Researcher: The target is a bacterial type II toxin-antitoxin system PemK/MazF family toxin.

Target sequence: MPAKPRRGEVVLVPFPFADLTATKVRPALILSSALYHRTEPDLIVAAITSHVNAHQGPTDYLLQEWQQAGLVAPSLVKVSLATLEPGLVRHRLGHLAARDLREVERKLKLALEL

Starting minibinder sequence: ENENIEVVPENSDGLFVLYIFERDKETGEFVPSRYINVGGLPEPKTEESVKEAKEIAEKYGVDYEEFLR

Co-folded model of the target and the binder:
Amino acid sequence: MPAKPRRGEVVLVPFPFADLTATKVRPALILSSALYHRTEPDLIVAAITSHVNAHQGPTDYLLQEWQQAGLVAPSLVKVSLATLEPGLVRHRLGHLAARDLREVERKLKLALEL
Amino acid sequence: ENENIEVVPENSDGLFVLYIFERDKETGEFVPSRYINVGGLPEPKTEESVKEAKEIAEKYGVDYEEFLR
């Protein structure tokens, strides 16, 4: 059984839309900690979007090293969190650079007032 | 139908990409190999890349027309 993806990894996950039966994917960032993964059955993920020119709010983060993370286009992390069954992860693309992950963490703290 | 290849379509946020993953023979895990741009990336798509994407989609069971919706 493959190990759960770790915090900071970028993965492809199913992309559910109103359009019926398409089995498409989108990138997502694993945020859940090792402790969470040992004590809960799911993953906590944040959405990643290549739609970087749309509403860029104060809790969004434009990735500086998107190529290093395995992404194919300039991308932004949104603090739009979801839980996800680990078996739904299609594949792993890469991992955020440490600087990018630190900034995402700051945006998450801002969004949650922590 | 190659057990060592997996093709995954992304259609999100105006991005149309086929990811191609290959199974690492030593670890058994699928790792990224390449991708084919069908739309939404800065690089121009070509008739050759679209033809290749259709052929690969058909070979690995991805409905090409549905992928583009």

Modeller: All structures and binding effects described here come from computational prediction, not from laboratory measurement.

Researcher: What happens when the binder takes proline 9 to glutamate, asparagine 11 to isoleucine, proline 32 to aspartate and arginine 69 to isoleucine?

Modeller: Predicted binding is reduced, so the start remains the reference. In its first strand, Pro9 makes a backbone hydrogen bond with target Val25 and Asn11 rests on target Lys24, while Pro32 and Arg69 only graze the target. The variant has no reliable placement, and the four changes cannot be separated.

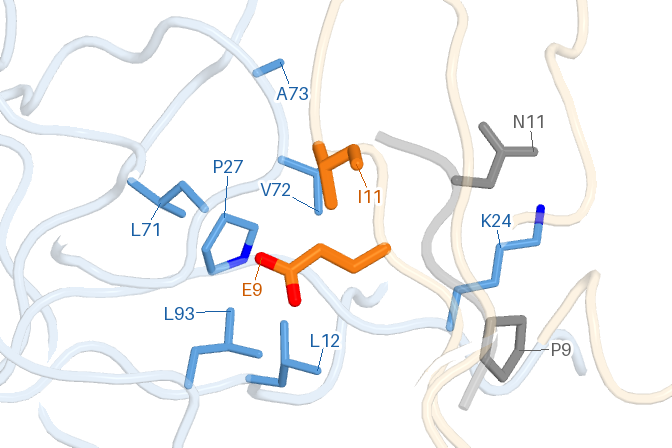
Asparagine 11 to isoleucine and proline 9 to glutamate, overlaid on the reference pose, with old side chains gray, new ones orange and target residues, including Lys24 and Pro27, blue. Only one of the repeated predictions is pictured each time, with dashes for its possible hydrogen bonds; some don't hold up in repeat predictions, and the text doesn't count them.

Researcher: And tyrosine 19 to tryptophan, in the binder's second strand?

Modeller: That is expected to enhance affinity greatly, and the variant becomes the reference. Trp19 meets the same target residues as the tyrosine: Leu12, Val72 and Leu93. Its larger ring probably covers this hydrophobic patch more fully. Binder Val8 also gains target His91, though a few contacts elsewhere lapse.

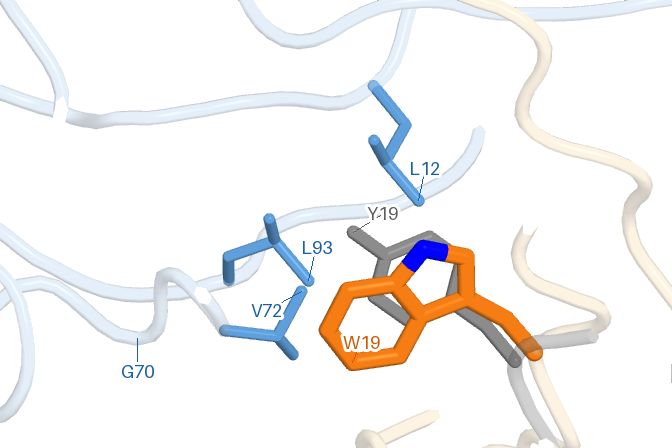
Tyrosine 19 to tryptophan beside target Leu12, Val72 and Leu93.

Researcher: What about leucine 15 to phenylalanine with leucine 41 to phenylalanine?

Modeller: The pair is predicted to be strongly damaging. In the second strand, Phe15 presses against target Ser50, Val72 and Ala73, where leucine made only glancing contact. Loop residue 41 leaves target Val72 and merely brushes Ser50 and Asn53. Two large rings may crowd this region.

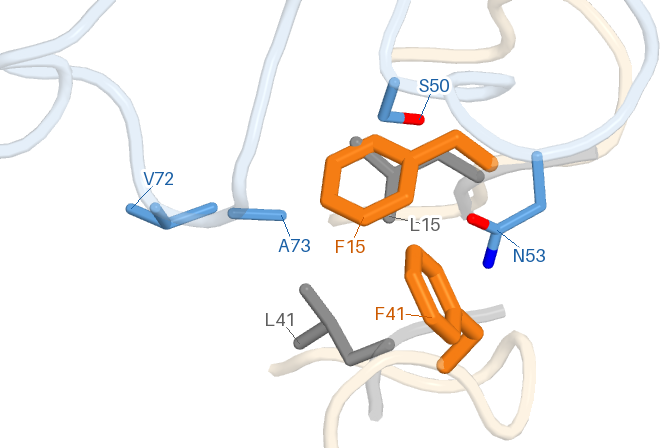
Leucine 15 to phenylalanine and leucine 41 to phenylalanine near target Ser50, Asn53, Val72 and Ala73.

Researcher: How does proline 9 to isoleucine with glutamate 10 to arginine fare?

Modeller: Predicted binding is sharply reduced. Binder Pro9 touches target Lys24 and bonds to the Val25 backbone, while binder Glu10 lies on Val25. The variant finds no dependable pose. A positive charge near target Lys24 and Arg26 could be unwelcome, but either change might be responsible.

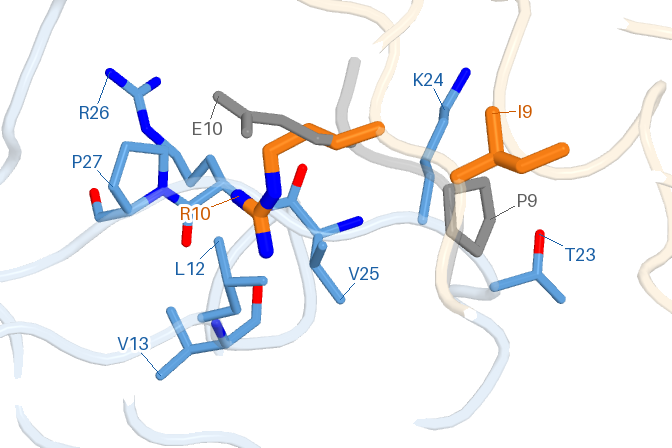
Glutamate 10 to arginine and proline 9 to isoleucine, overlaid on the reference pose near target Lys24, Val25 and Arg26.

Researcher: Take glutamate 29 to proline, in a binder loop.

Modeller: It is predicted to be highly deleterious. Neither residue has a lasting target contact. Elsewhere, binder Pro32 loses target Leu93 and binder Asp13 gains target His51, but these shifts do not explain so large an effect.

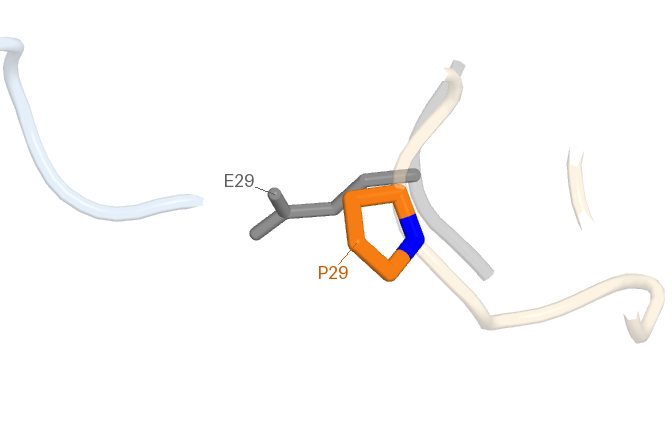
Glutamate 29 to proline, with no target residue near enough to draw.

Researcher: What does leucine 41 to glutamate do?

Modeller: It is expected to reduce affinity substantially. Binder Leu41 sits against target Val72, and with glutamate the complex has no convincing arrangement. A charged group probably suits this nonpolar surface poorly.

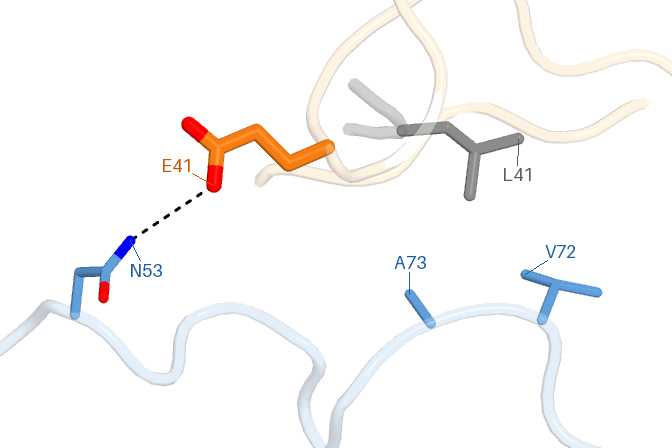
Leucine 41 to glutamate near target Asn53, Val72 and Ala73.

Researcher: Consider glutamate 6 to methionine, valine 8 to isoleucine, glutamate 10 to leucine and arginine 69 to tyrosine.

Modeller: Together they are predicted to be very damaging. Binder Glu6 forms a salt bridge with target Arg90 and a hydrogen bond to His91, and methionine cannot replace that chemistry. Binder Val8 and Glu10 both rest on target Val25. Losing the charge pair is a plausible cause, though no change is isolated and the variant's pose is uncertain.

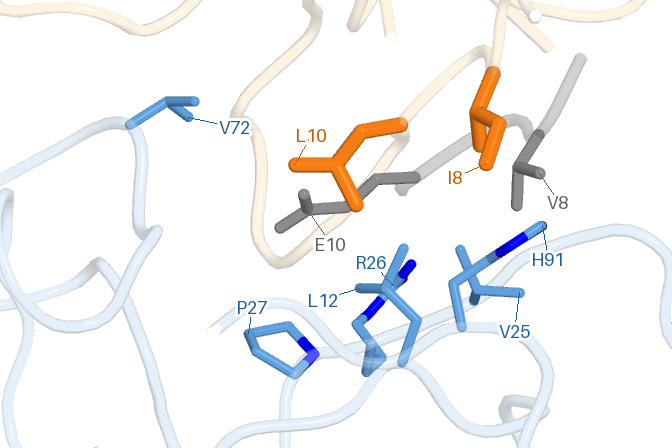
Glutamate 10 to leucine and valine 8 to isoleucine near target Leu12, Val25 and His91.

Researcher: And glutamate 10 to valine, asparagine 11 to aspartate, tryptophan 19 to tyrosine and tyrosine 35 to proline?

Modeller: Predicted binding is greatly reduced, with no trustworthy pose. The variant gives up the favorable tryptophan and alters two binder residues that touch target Val25. Proline also removes the ring that binder Tyr35 lays on target Val72 and, lacking a backbone NH, may disturb the third strand.

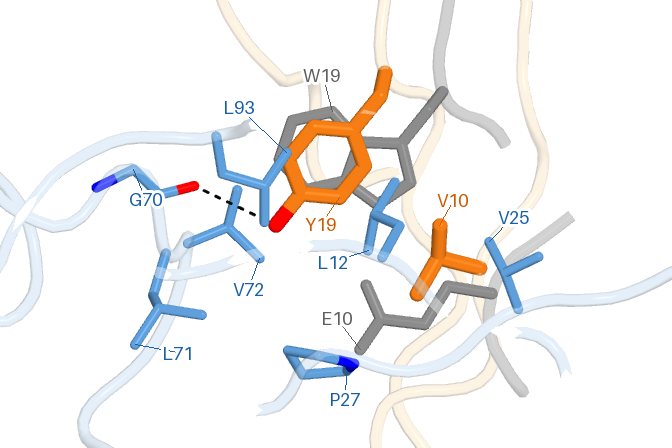
Tryptophan 19 to tyrosine and glutamate 10 to valine near target Leu12, Val25, Val72 and Leu93.

Researcher: What about proline 32 to valine with leucine 41 to phenylalanine?

Modeller: This is predicted to be advantageous, and both changes enter the reference. Binder Val32 keeps the contact with target Leu93, and its branched side chain and free backbone NH may suit the third strand better. Binder Phe41 shifts from target Val72 to Ala73, while binder Leu15 gains Val72. Two backbone bonds to target Val25 disappear. Neither change earns sole credit, but Phe41 is evidently acceptable in this setting.

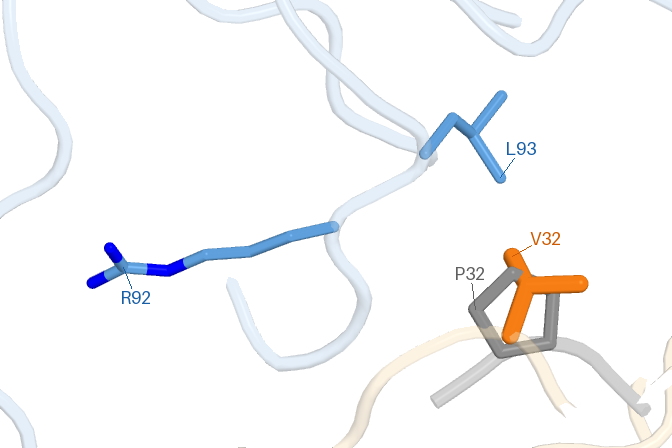
Proline 32 to valine beside target Arg92 and Leu93.

Researcher: How about proline 9 to alanine with phenylalanine 21 to tryptophan?

Modeller: They are expected to reduce affinity severely, leaving no settled pose. Binder Pro9 now only skims target Val25, whereas Phe21, in the second strand, nestles against target Leu12, His91 and Leu93. Tryptophan may be too bulky there, although the alanine could also contribute.

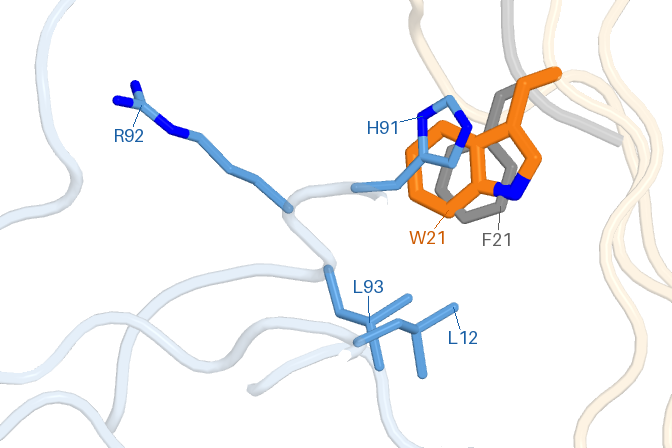
Phenylalanine 21 to tryptophan near target Leu12, His91 and Leu93.

Researcher: Take glutamate 10 to methionine, phenylalanine 16 to tyrosine, glutamate 29 to proline and arginine 69 to lysine.

Modeller: Predicted binding is improved, and all four pass into the reference. Binder Met10 reaches target Pro27 as well as Val25, a nonpolar pair that should suit its flexible side chain. Binder Pro29 keeps contacts with target Pro2 and Arg92 that glutamate had acquired, but gives up a salt bridge to Arg92. Tyr16 and Lys69 make no persistent target contact, while binder Asp13 gains target Ser50. The credit cannot be divided, and proline 29, predicted to be damaging alone, appears to depend on context.

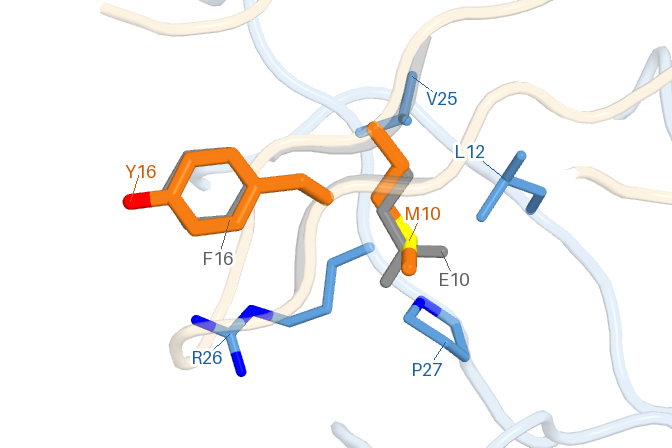
Glutamate 10 to methionine and phenylalanine 16 to tyrosine, with target Leu12, Val25, Arg26 and Pro27.

Researcher: What does tyrosine 35 to methionine do?

Modeller: It is predicted to be strongly deleterious. Methionine still touches target Val72, but binder Val8 loses target Leu12 and His91, and binder Met10 loses target Pro27. The rigid ring may help position the binder in a way that a flexible chain cannot.

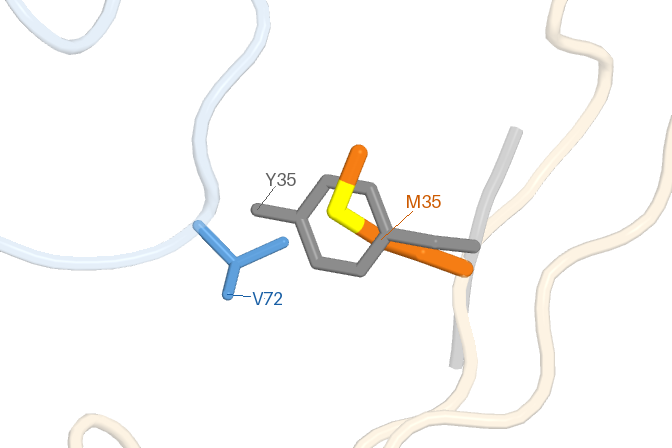
Tyrosine 35 to methionine beside target Val72.

Researcher: And aspartate 13 to arginine with tyrosine 35 to phenylalanine?

Modeller: Predicted binding is reduced. From its loop, binder Asp13 forms a salt bridge with target Arg26 and hydrogen bonds with Thr49 and Ser50. Arginine retains only target His51 as a partner and brings a like charge toward Arg26. Binder Phe35 stays on target Val72, so the lost polar network is the likelier cause.

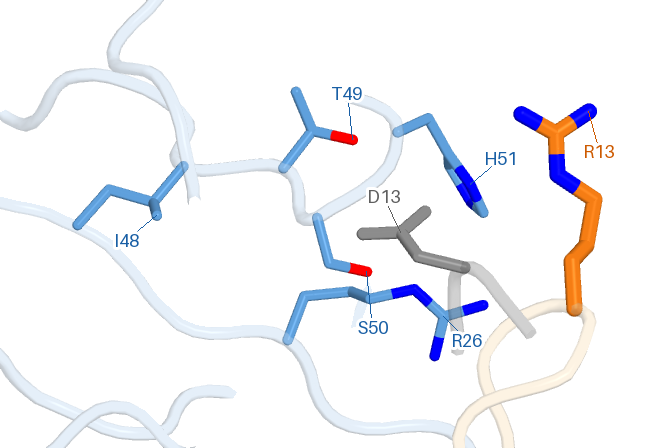
Aspartate 13 to arginine near target Arg26, Thr49, Ser50 and His51.

Researcher: Consider aspartate 13 to phenylalanine, phenylalanine 21 to leucine, phenylalanine 30 to histidine and lysine 69 to glutamate.

Modeller: The set is predicted to be severely damaging, and no clear pose emerges. It removes the charge pairing with target Arg26 and shrinks the side chain against target Leu12, His91 and Leu93. It also makes binder residue 30, which lies on target Arg90 and His91, more polar. Any of these could matter.

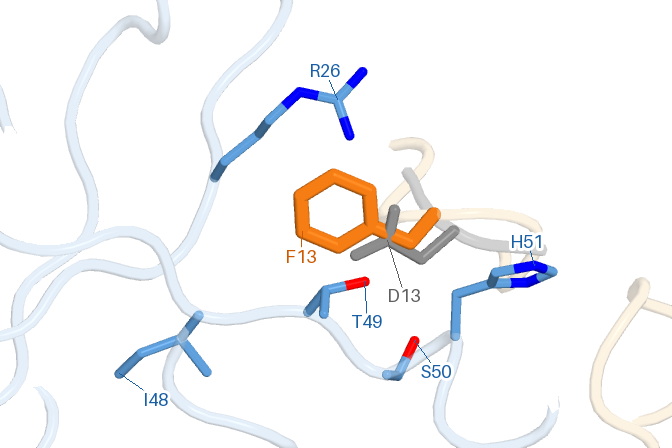
Aspartate 13 to phenylalanine near target Arg26, Thr49, Ser50 and His51.

Researcher: What about threonine 27 to tryptophan with proline 29 to tryptophan?

Modeller: These are expected to reduce affinity considerably. The old loop residues sit by the target's N-terminus, with Pro29 also on target Arg92. Both tryptophans reach target Ala3, and Trp29 extends to Pro5 and the stretch from Val89 to Arg92. Binder Asp13 loses its packing against target Ser50, but the contacts leave the drop largely unexplained. Touching more of the target does not guarantee a better design.

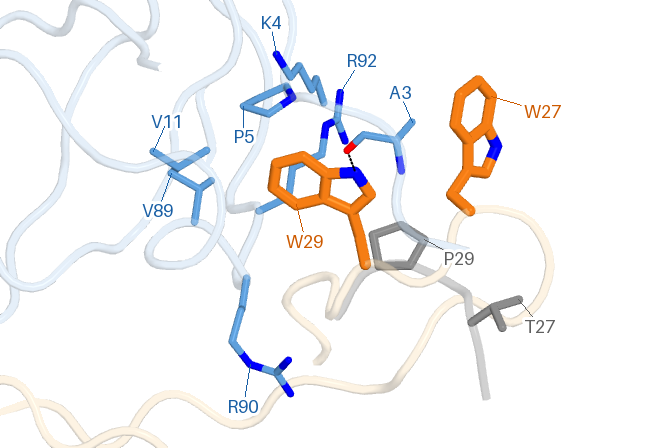
Proline 29 to tryptophan and threonine 27 to tryptophan near target Ala3, Pro5, Arg90 and Arg92.

Researcher: How does proline 42 to glycine fare?

Modeller: Predicted binding is much reduced. Binder Pro42 rests on target Val72 and Ala73, while glycine holds no stable contact, and binder Val8 and Met10 lose partners too. The proline ring probably supplies both nonpolar surface and loop stiffness.

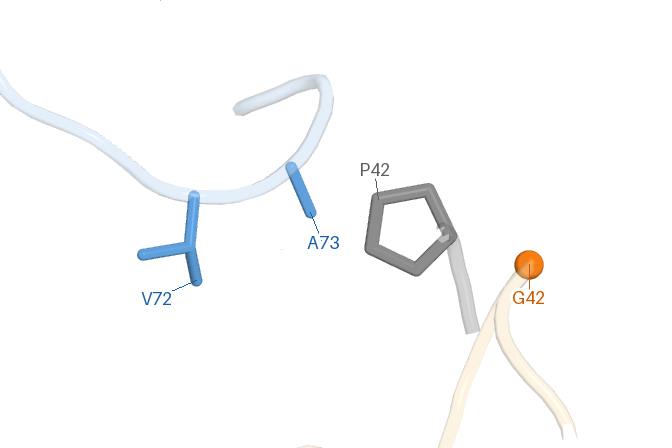
Proline 42 to glycine beside target Val72 and Ala73.

Researcher: And valine 8 to histidine with valine 31 to threonine?

Modeller: The pair is predicted to be highly deleterious. Binder His8 keeps target Val25, reaches Arg90 and hydrogen bonds to His91, but loses Leu12. Binder Glu6 also loses its salt bridge with target Arg90. Residue 31 has little target contact either way, so a poor fit of the polar ring at position 8 is the likelier explanation.

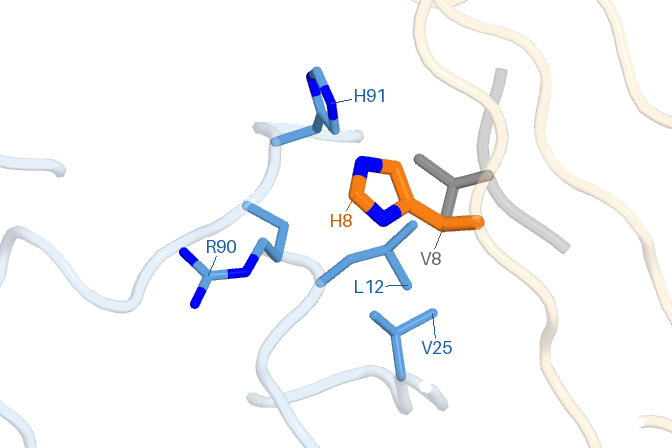
Valine 8 to histidine near target Leu12, Val25, Arg90 and His91.

Researcher: Which design comes out best overall?

Modeller: The one carrying Met10, Tyr16, Trp19, Pro29, Val32, Phe41 and Lys69. Its predicted binding is greatly improved over the start, with a confidently modelled interface.

Final sequence: ENENIEVVPMNSDGLYVLWIFERDKETGPFVVSRYINVGGFPEPKTEESVKEAKEIAEKYGVDYEEFLK

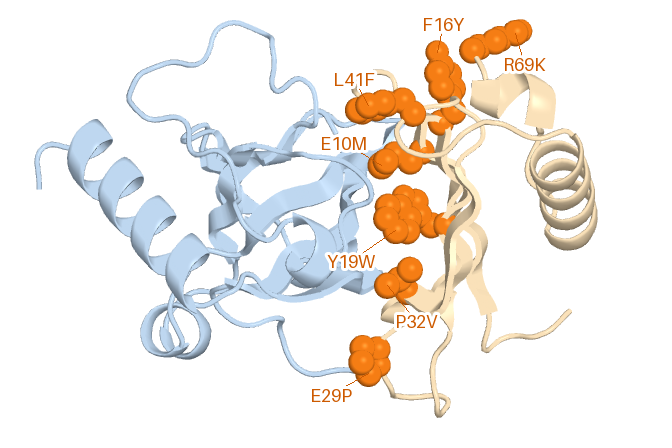
The final complex, with the target pale blue, the binder pale orange and side chains differing from the start as orange spheres.

Researcher: What does this target want from a binder?

Modeller: The predictions favor a hydrophobic center. Binder Trp19, the clearest single gain, joins Phe21 and Val8 to cover target Leu12, Val72, His91 and Leu93. An aromatic ring at binder position 35 and proline at 42 also lie on target Val72, while binder Met10 spans target Val25 and Pro27. Binder Phe30 and Val32 pair through their backbones with target Arg92. At the edges, the predictions favor acidic side chains, with binder Glu6 facing target Arg90 and binder Asp13 facing target Arg26 and Thr49.

They disfavor glutamate at binder position 41, methionine at 35 and glycine at 42. Less certainly, because these changes come in groups, they argue against removing either acid, resizing Phe21, placing histidine at 8, or adding bulk at 15, 27 and 29.